# Mutating a helical minibinder against a DsrE family protein

The target was a DsrE family protein from Actinomycetota, possibly a single domain of it.

Target sequence: MSDQTPTDAAGEPNTAPERAPAEAADPGRTIVLALGTAPKHGATVAALRLAHEAVQRGHQVAVYAYGDGVRVGAEGCPTGAYVREFIGEGADDGPVRWIVDGSDPRTSTQVPGVQRGDGSDLWRLIRAGDVVLGVTA

Starting binder: SNFEEHFAQWAKEYGVDKATQREIDKQLKELMDAIDEYFEAQEAGRRNDTRAARRRIRRIMRRIRRLLRKLQRFLQDIMDAAEN

Co-folded model of the target and the binder:
Amino acid sequence: MSDQTPTDAAGEPNTAPERAPAEAADPGRTIVLALGTAPKHGATVAALRLAHEAVQRGHQVAVYAYGDGVRVGAEGCPTGAYVREFIGEGADDGPVRWIVDGSDPRTSTQVPGVQRGDGSDLWRLIRAGDVVLGVTA
Amino acid sequence: SNFEEHFAQWAKEYGVDKATQREIDKQLKELMDAIDEYFEAQEAGRRNDTRAARRRIRRIMRRIRRLLRKLQRFLQDIMDAAEN
Repeated sequence: MSDQTPTDAAGEPNTAPERAPAEAADPGRTIVLALGTAPKHGATVAALRLAHEAVQRGHQVAVYAYGDGVRVGAEGCPTGAYVREFIGEGADDGPVRWIVDGSDPRTSTQVPGVQRGDGSDLWRLIRAGDVVLGVTA
Repeated sequence: SNFEEHFAQWAKEYGVDKATQREIDKQLKELMDAIDEYFEAQEAGRRNDTRAARRRIRRIMRRIRRLLRKLQRFLQDIMDAAEN
């Protein structure tokens, strides 16, 4: 459980040799974070720091927040301000997407730019992500 | 813009010592290095290197989890002491 399958929950979708070599402007790859820990949890703090580092290295990050993680991007939560800053200008194809589990009854109003989704969105992210990391207790 | 300060502020709030903060930072940077190695090996079609990088990612993830469980226990001990 603790190693939430850094690549296993998604299987090995990233072995396909589909990409032609890019020389000039390779925008990097997409890292999916399945975030299931509450705002105060050290794993959440580590995950946000990891996401920031990934963006600075030119990668794209998609966060799917579920369980206790639905609070991390909530309005009024101290971490919400960081999530808002992390997303930046919001809805375009920026380097960061933040999707919260809208089916969880604990999911409240989220900061601007957070998208509401469900388990099919998580599946879609797992299938499309180059690396999938689970963030659990 | 202040995500690095966020980590430090969290650590200060919960009494996480600097040695633990540095170890978490080290492991997160090593994790990103391993992910970058995975991307590079995959793009180059180097299967053995791709497999090795994936194993390194899993190993680092386990190390981070152990570190965070140790931290979680430490925080609980502090909270229990404060309830005196």

The binder was an 84-residue, three-helix design. Helix 1 lay against the target's V45, R49 and Y82, helix 2 ran from the target's A46 toward its H59 and V131, and helix 3 reached its H41 and L133. All structures here were predicted, and every verdict on binding was calculated from them, not measured.

Mutations always refer to the binder. Each variant was built on the best design so far, the baseline, and compared with it.

## K29R and D36N

Binder K29 only grazed target R57, while binder D36 formed a salt bridge with R57 and a hydrogen bond to target H59. The variant came out far behind in the prediction. N36 kept the hydrogen bond but lost the salt bridge, and the new arginine added little. Removing that charge was a plausible cause, though it was not tested alone.

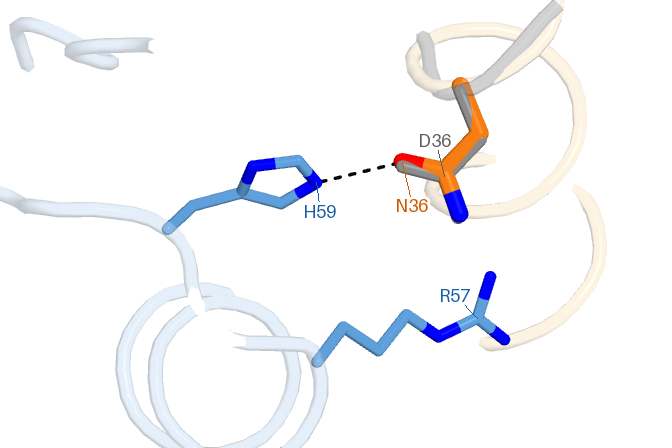
D36N beside target R57 and H59, with the old side chain gray, the new one orange and target residues blue. The close-ups each come from a single predicted structure, whose polar contacts are dashed; the discussion ignores those that don't recur across predictions.

## M32D and R58Q

Binder M32 nestled among target I31, L50, E53, A54 and R57; binder R58 had no lasting contact. The calculation strongly disfavored the pair, and no reliable pose emerged. A short, charged aspartate probably could not replace methionine in this largely nonpolar pocket.

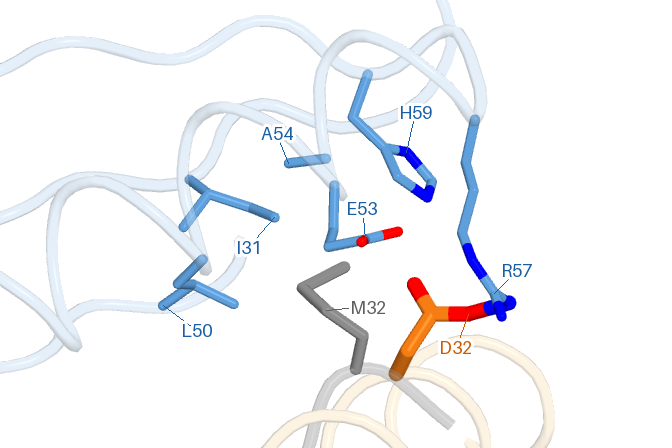
M32D with target I31, L50, E53, A54 and R57.

## M32F, I35V and F39H

Along helix 2, M32 filled its pocket, I35 touched target I31, and F39 lay against target R29, I31, H59, D130 and V131. Changing all three was predicted to be highly deleterious, leaving the binder's placement uncertain. A rigid ring at 32, a shorter side chain at 35 or a more polar ring at 39 could each have spoiled the fit.

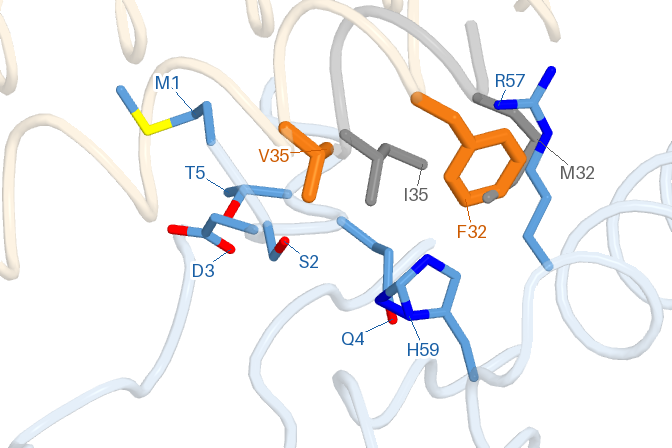
M32F and I35V with target R57, H59 and N-terminal residues M1 to T5.

## Y38F, M61I and R65F

The binder's Y38 rested on target V131, its M61 on L133, and its R65 brushed T136. This variant was predicted to impair binding. F38 kept V131 and added target T15, and F65 remained peripheral, but I61 only skimmed L133, A10 and G11. The branched isoleucine may have lacked methionine's reach.

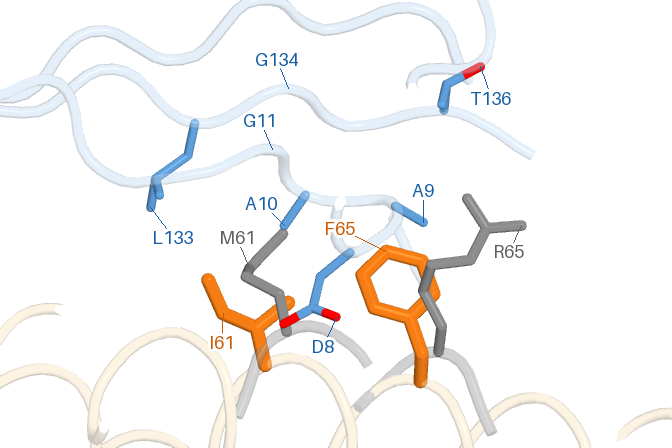
R65F and M61I near target A10, G11, L133 and T136.

## L28R and M32Q

Binder L28 sat against target A46, R49 and L50, next to the M32 pocket. The pair fell far behind in the prediction and gave no trustworthy pose. Both replacements brought polar groups to a hydrophobic patch, and the arginine may also have been repelled by target R49.

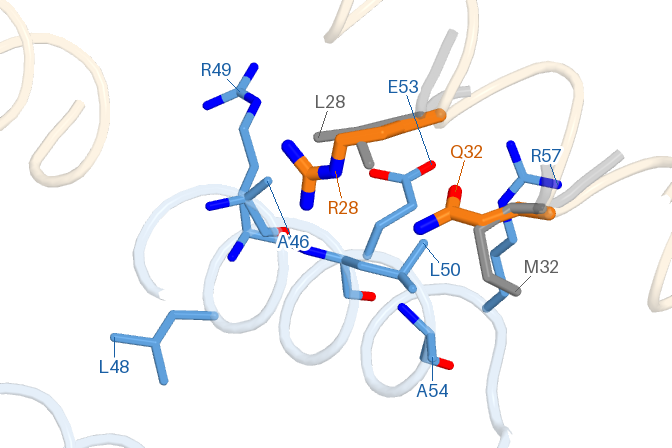
L28R and M32Q, laid onto the earlier pose, with target A46, R49, L50 and A54.

## I35L, F39T and R62D

Binder I35 and F39 shared target I31, whereas binder R62 made no consistent contact. The calculation went heavily against this combination, and the model could not dock it convincingly. Threonine was probably too small to cover the surface under F39, although the other mutations may have contributed.

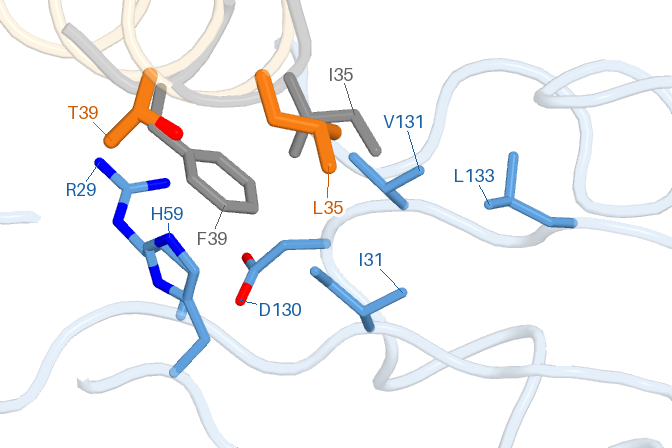
F39T and I35L, laid onto the earlier pose, with target R29, I31, H59 and V131.

## F7W and D36E

Binder F7 leaned on target V45 and R49, and D36 held target R57 and H59. These mutations were predicted to be beneficial, and both entered the baseline. W7 covered the same residues with a larger ring. E36 kept the salt bridge and hydrogen bond and also packed against H59. Unlike asparagine, glutamate preserved the charge, and it generally suits a helix better than aspartate. Either mutation could have supplied the gain.

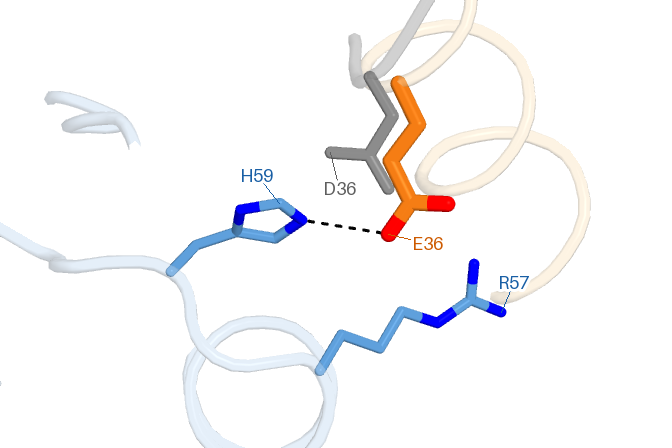
D36E with target R57 and H59.

## N2D, H6L and L71Y

In the updated baseline, binder N2 touched target Y82 and hydrogen-bonded to E85, H6 contacted target V45 and Y82, and L71 had no steady partner. The variant came out ahead in the prediction, so all three mutations were carried forward.

L6 extended the packing to target L48, plausibly a better match for this nonpolar patch. D2 still touched Y82 and E85 but put like charges close together, Y71 found no partner, and binder F39 lost a backbone hydrogen bond to target R29. Leucine offered the clearest explanation, though it was not isolated.

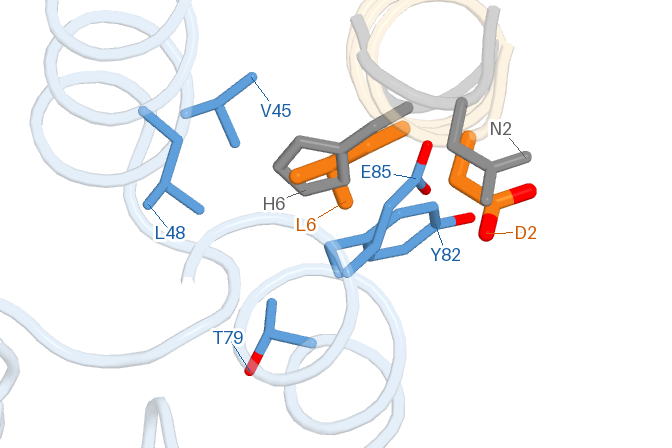
H6L and N2D with target V45, L48, Y82 and E85.

## D2N, E13K and Q72A

Binder D2 sat by target Y82 and E85, E13 formed a salt bridge with target K40, and Q72 both packed against and hydrogen-bonded to target H41. Together the mutations were predicted to impair binding severely. N2 regained its hydrogen bond to E85, but K13 lost contact and A72 hardly reached H41. Giving up both grips on the K40–H41 loop likely outweighed the restored bond.

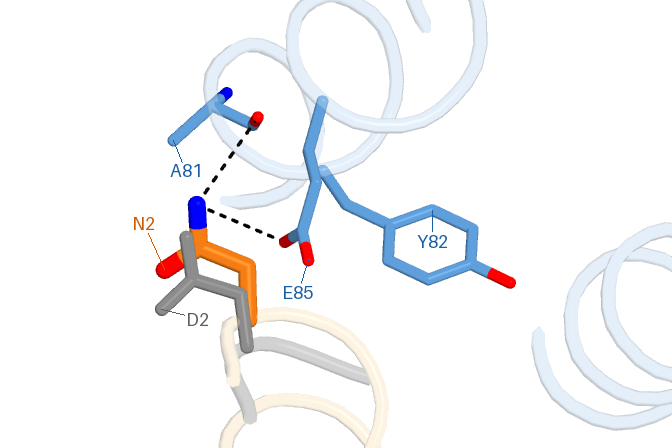
D2N beside target A81, Y82 and E85.

## D2N, Q72A and A81K

Here the changes at binder D2 (by target E85) and Q72 (on H41) were joined by one at binder A81, which had no regular contact. The calculation disfavored the result. N2 again bonded to E85, binder F3 gained target L48, and K81 stayed unengaged. With E13 intact, the weakened H41 contact was the likeliest cost.

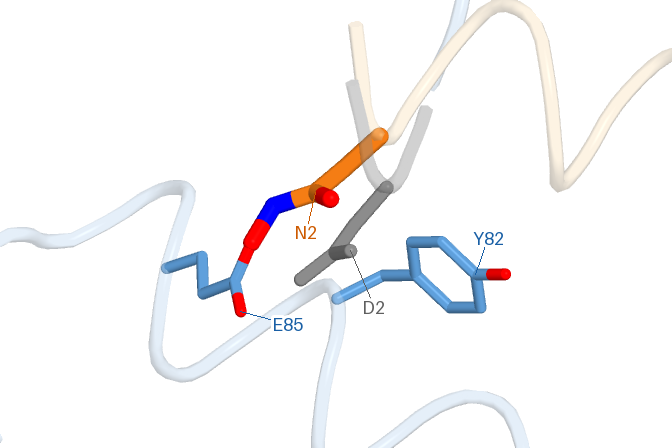
D2N with target Y82 and E85.

## Q9K, K29R and Q72A

In the baseline, binder Q9 brushed target Y82, K29 brushed target E53 and R57, and Q72 held H41. This set came out behind in the prediction. The new residues at 9 and 29 remained marginal, and A72 let go of H41, a loss that binder F3's added contact with target L48 apparently did not offset.

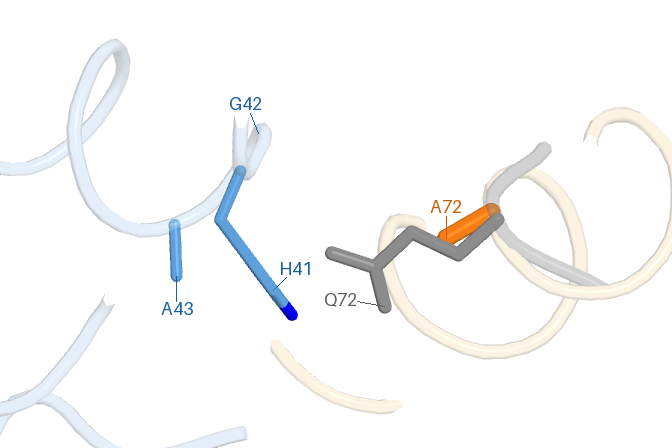
Q72A near target H41, G42 and A43.

## D2N and Q21E

Binder D2 lay against target Y82 and E85, while Q21 had no stable contact. The pair was predicted to be deleterious. The pose shifted: N2 bonded to E85 but stopped packing on Y82, which binder F3 picked up, and E21 found no partner. The contacts did not clearly explain the decline, but relieving the like-charge pairing was evidently no guarantee of improvement.

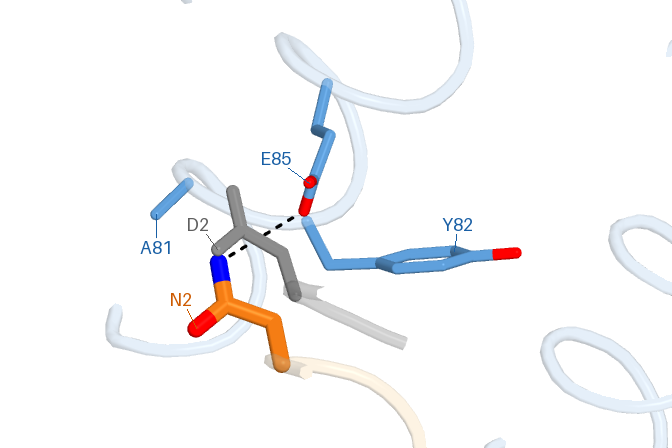
D2N with target A81, Y82 and E85.

## K29R and Q72A

Binder K29, at the edge of target E53 and R57, and Q72, on H41, were changed with Q9 left alone. The variant trailed far behind in the prediction. Binder R29 made a backbone hydrogen bond with target R57, but the pose moved, A72 left H41, and binder L68 lost target A43. Helix 3 seemed to have loosened. Why the version including Q9K suffered less was unclear.

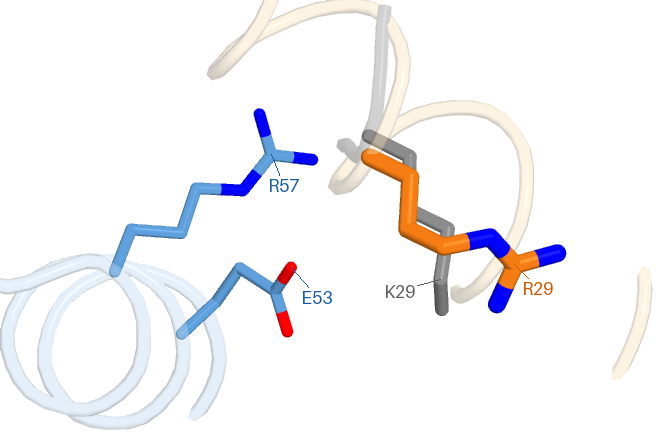
K29R beside target E53 and R57.

## E13K and Q72A

Binder E13 and Q72 held the neighboring target residues K40 and H41. Replacing both was disfavored by the calculation. Neither new side chain kept a steady contact, and binder D2 stopped packing against target E85. This again suggested that the loop mattered, although every variant containing Q72A carried other mutations too.

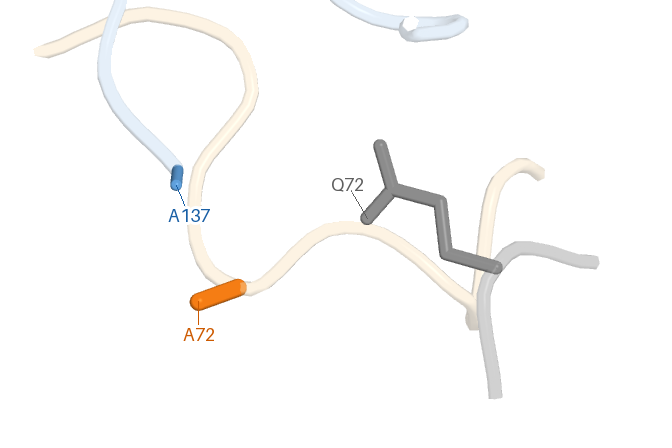
Q72A, with the old binder laid onto the new pose, and target A137.

## E13K and Y38L

Binder E13 paired with target K40, and Y38 now only grazed target D130. The prediction put this variant behind the baseline. L38 packed against target V131 and binder Q42 gained a hydrogen bond to the D130 backbone, but K13 sat close to K40. Turning attraction into repulsion probably cost more than those contacts returned.

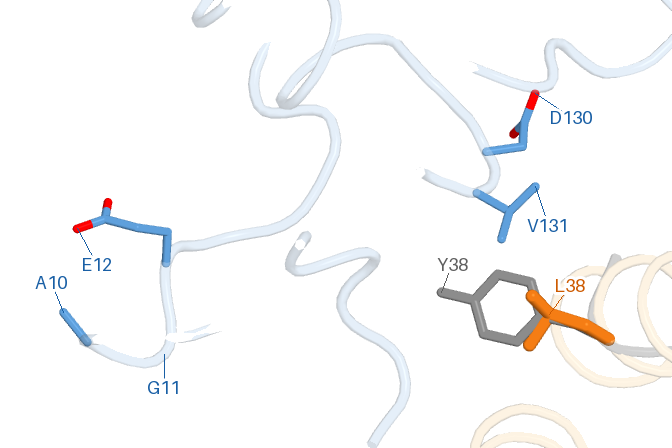
Y38L with target D130, V131 and A10 to E12.

## L28H and M32R

Binder L28 and M32 together covered the target helix from A46 to R57. These substitutions were predicted to be strongly deleterious, and no dependable pose was found. As before, polar side chains seemed ill suited to the surface around target L50, even with target E53 nearby as a possible partner for arginine.

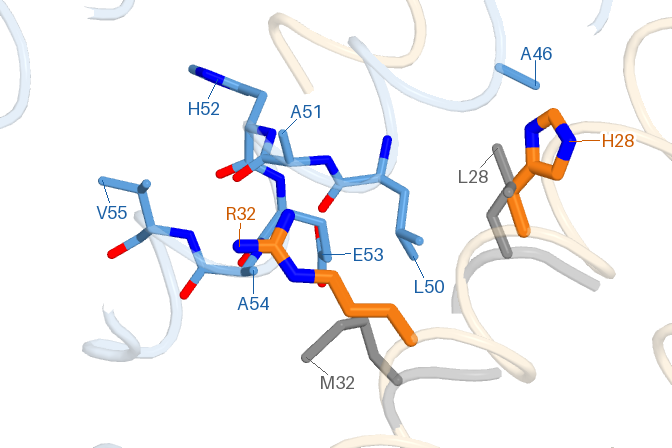
M32R and L28H, laid onto the earlier pose, with target A46, L50, E53 and A54.

## Y38R and I57L

Binder Y38 lightly touched target D130, and binder I57 did the same to L133. The calculation favored the baseline over this pair. R38 and binder I35 reached target V131 and binder F3 gained L48, but L57 lost contact and M32 no longer packed against target E53. A disturbed M32 pocket was possible, though the mixed changes gave no clear cause.

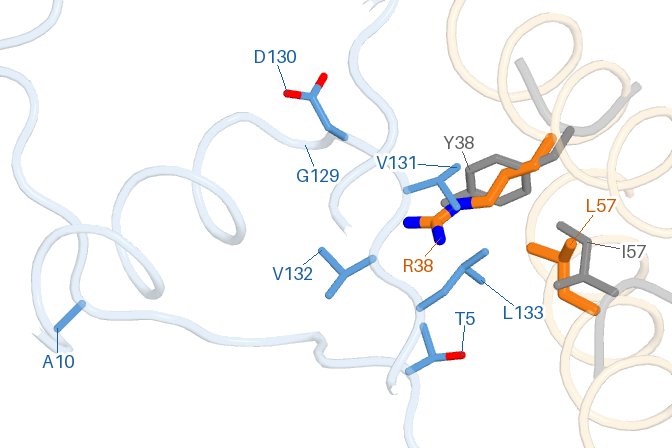
Y38R and I57L with target D130, V131 and L133.

## What this target wants from a binder

The best design carried N2D, H6L, F7W, D36E and L71Y. It came out far ahead of the start in the prediction, with a confidently modelled interface.

Final binder: SDFEELWAQWAKEYGVDKATQREIDKQLKELMDAIEEYFEAQEAGRRNDTRAARRRIRRIMRRIRRLLRKYQRFLQDIMDAAEN

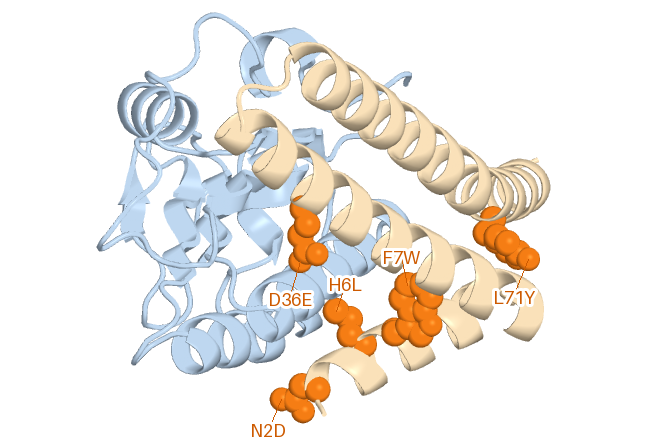
The final complex, with the target pale blue, the binder pale orange and side chains that differ from the start as orange spheres.

The predictions favored a hydrophobic center on helix 2, with binder L28, M32, I35 and F39 covering the target's L50, A54, I31 and V131. Every variant that changed M32 or F39 lost its reliable pose, even one that put phenylalanine at 32, so shape probably counted as well as hydrophobicity. On helix 1, the preferred designs had leucine at 6 and tryptophan at 7 over target V45, L48 and R49. On helix 3, they kept M61 against target L133 and Q72 hydrogen-bonded to H41.

Around this center, the calculations favored acidic side chains facing the target's basic ones, notably binder E13 at K40 and E36 at R57. The final model also paired binder E4 and D25 with target R49, D33 with R57, and E43 with target R29.

The changes to avoid, on this evidence, were polar residues at binder positions 28, 32 and 39, loss of the negative charge at 13 or 36, and shortening Q72. Because mutations always came in groups, these preferences remained inferences, strongest where different combinations agreed.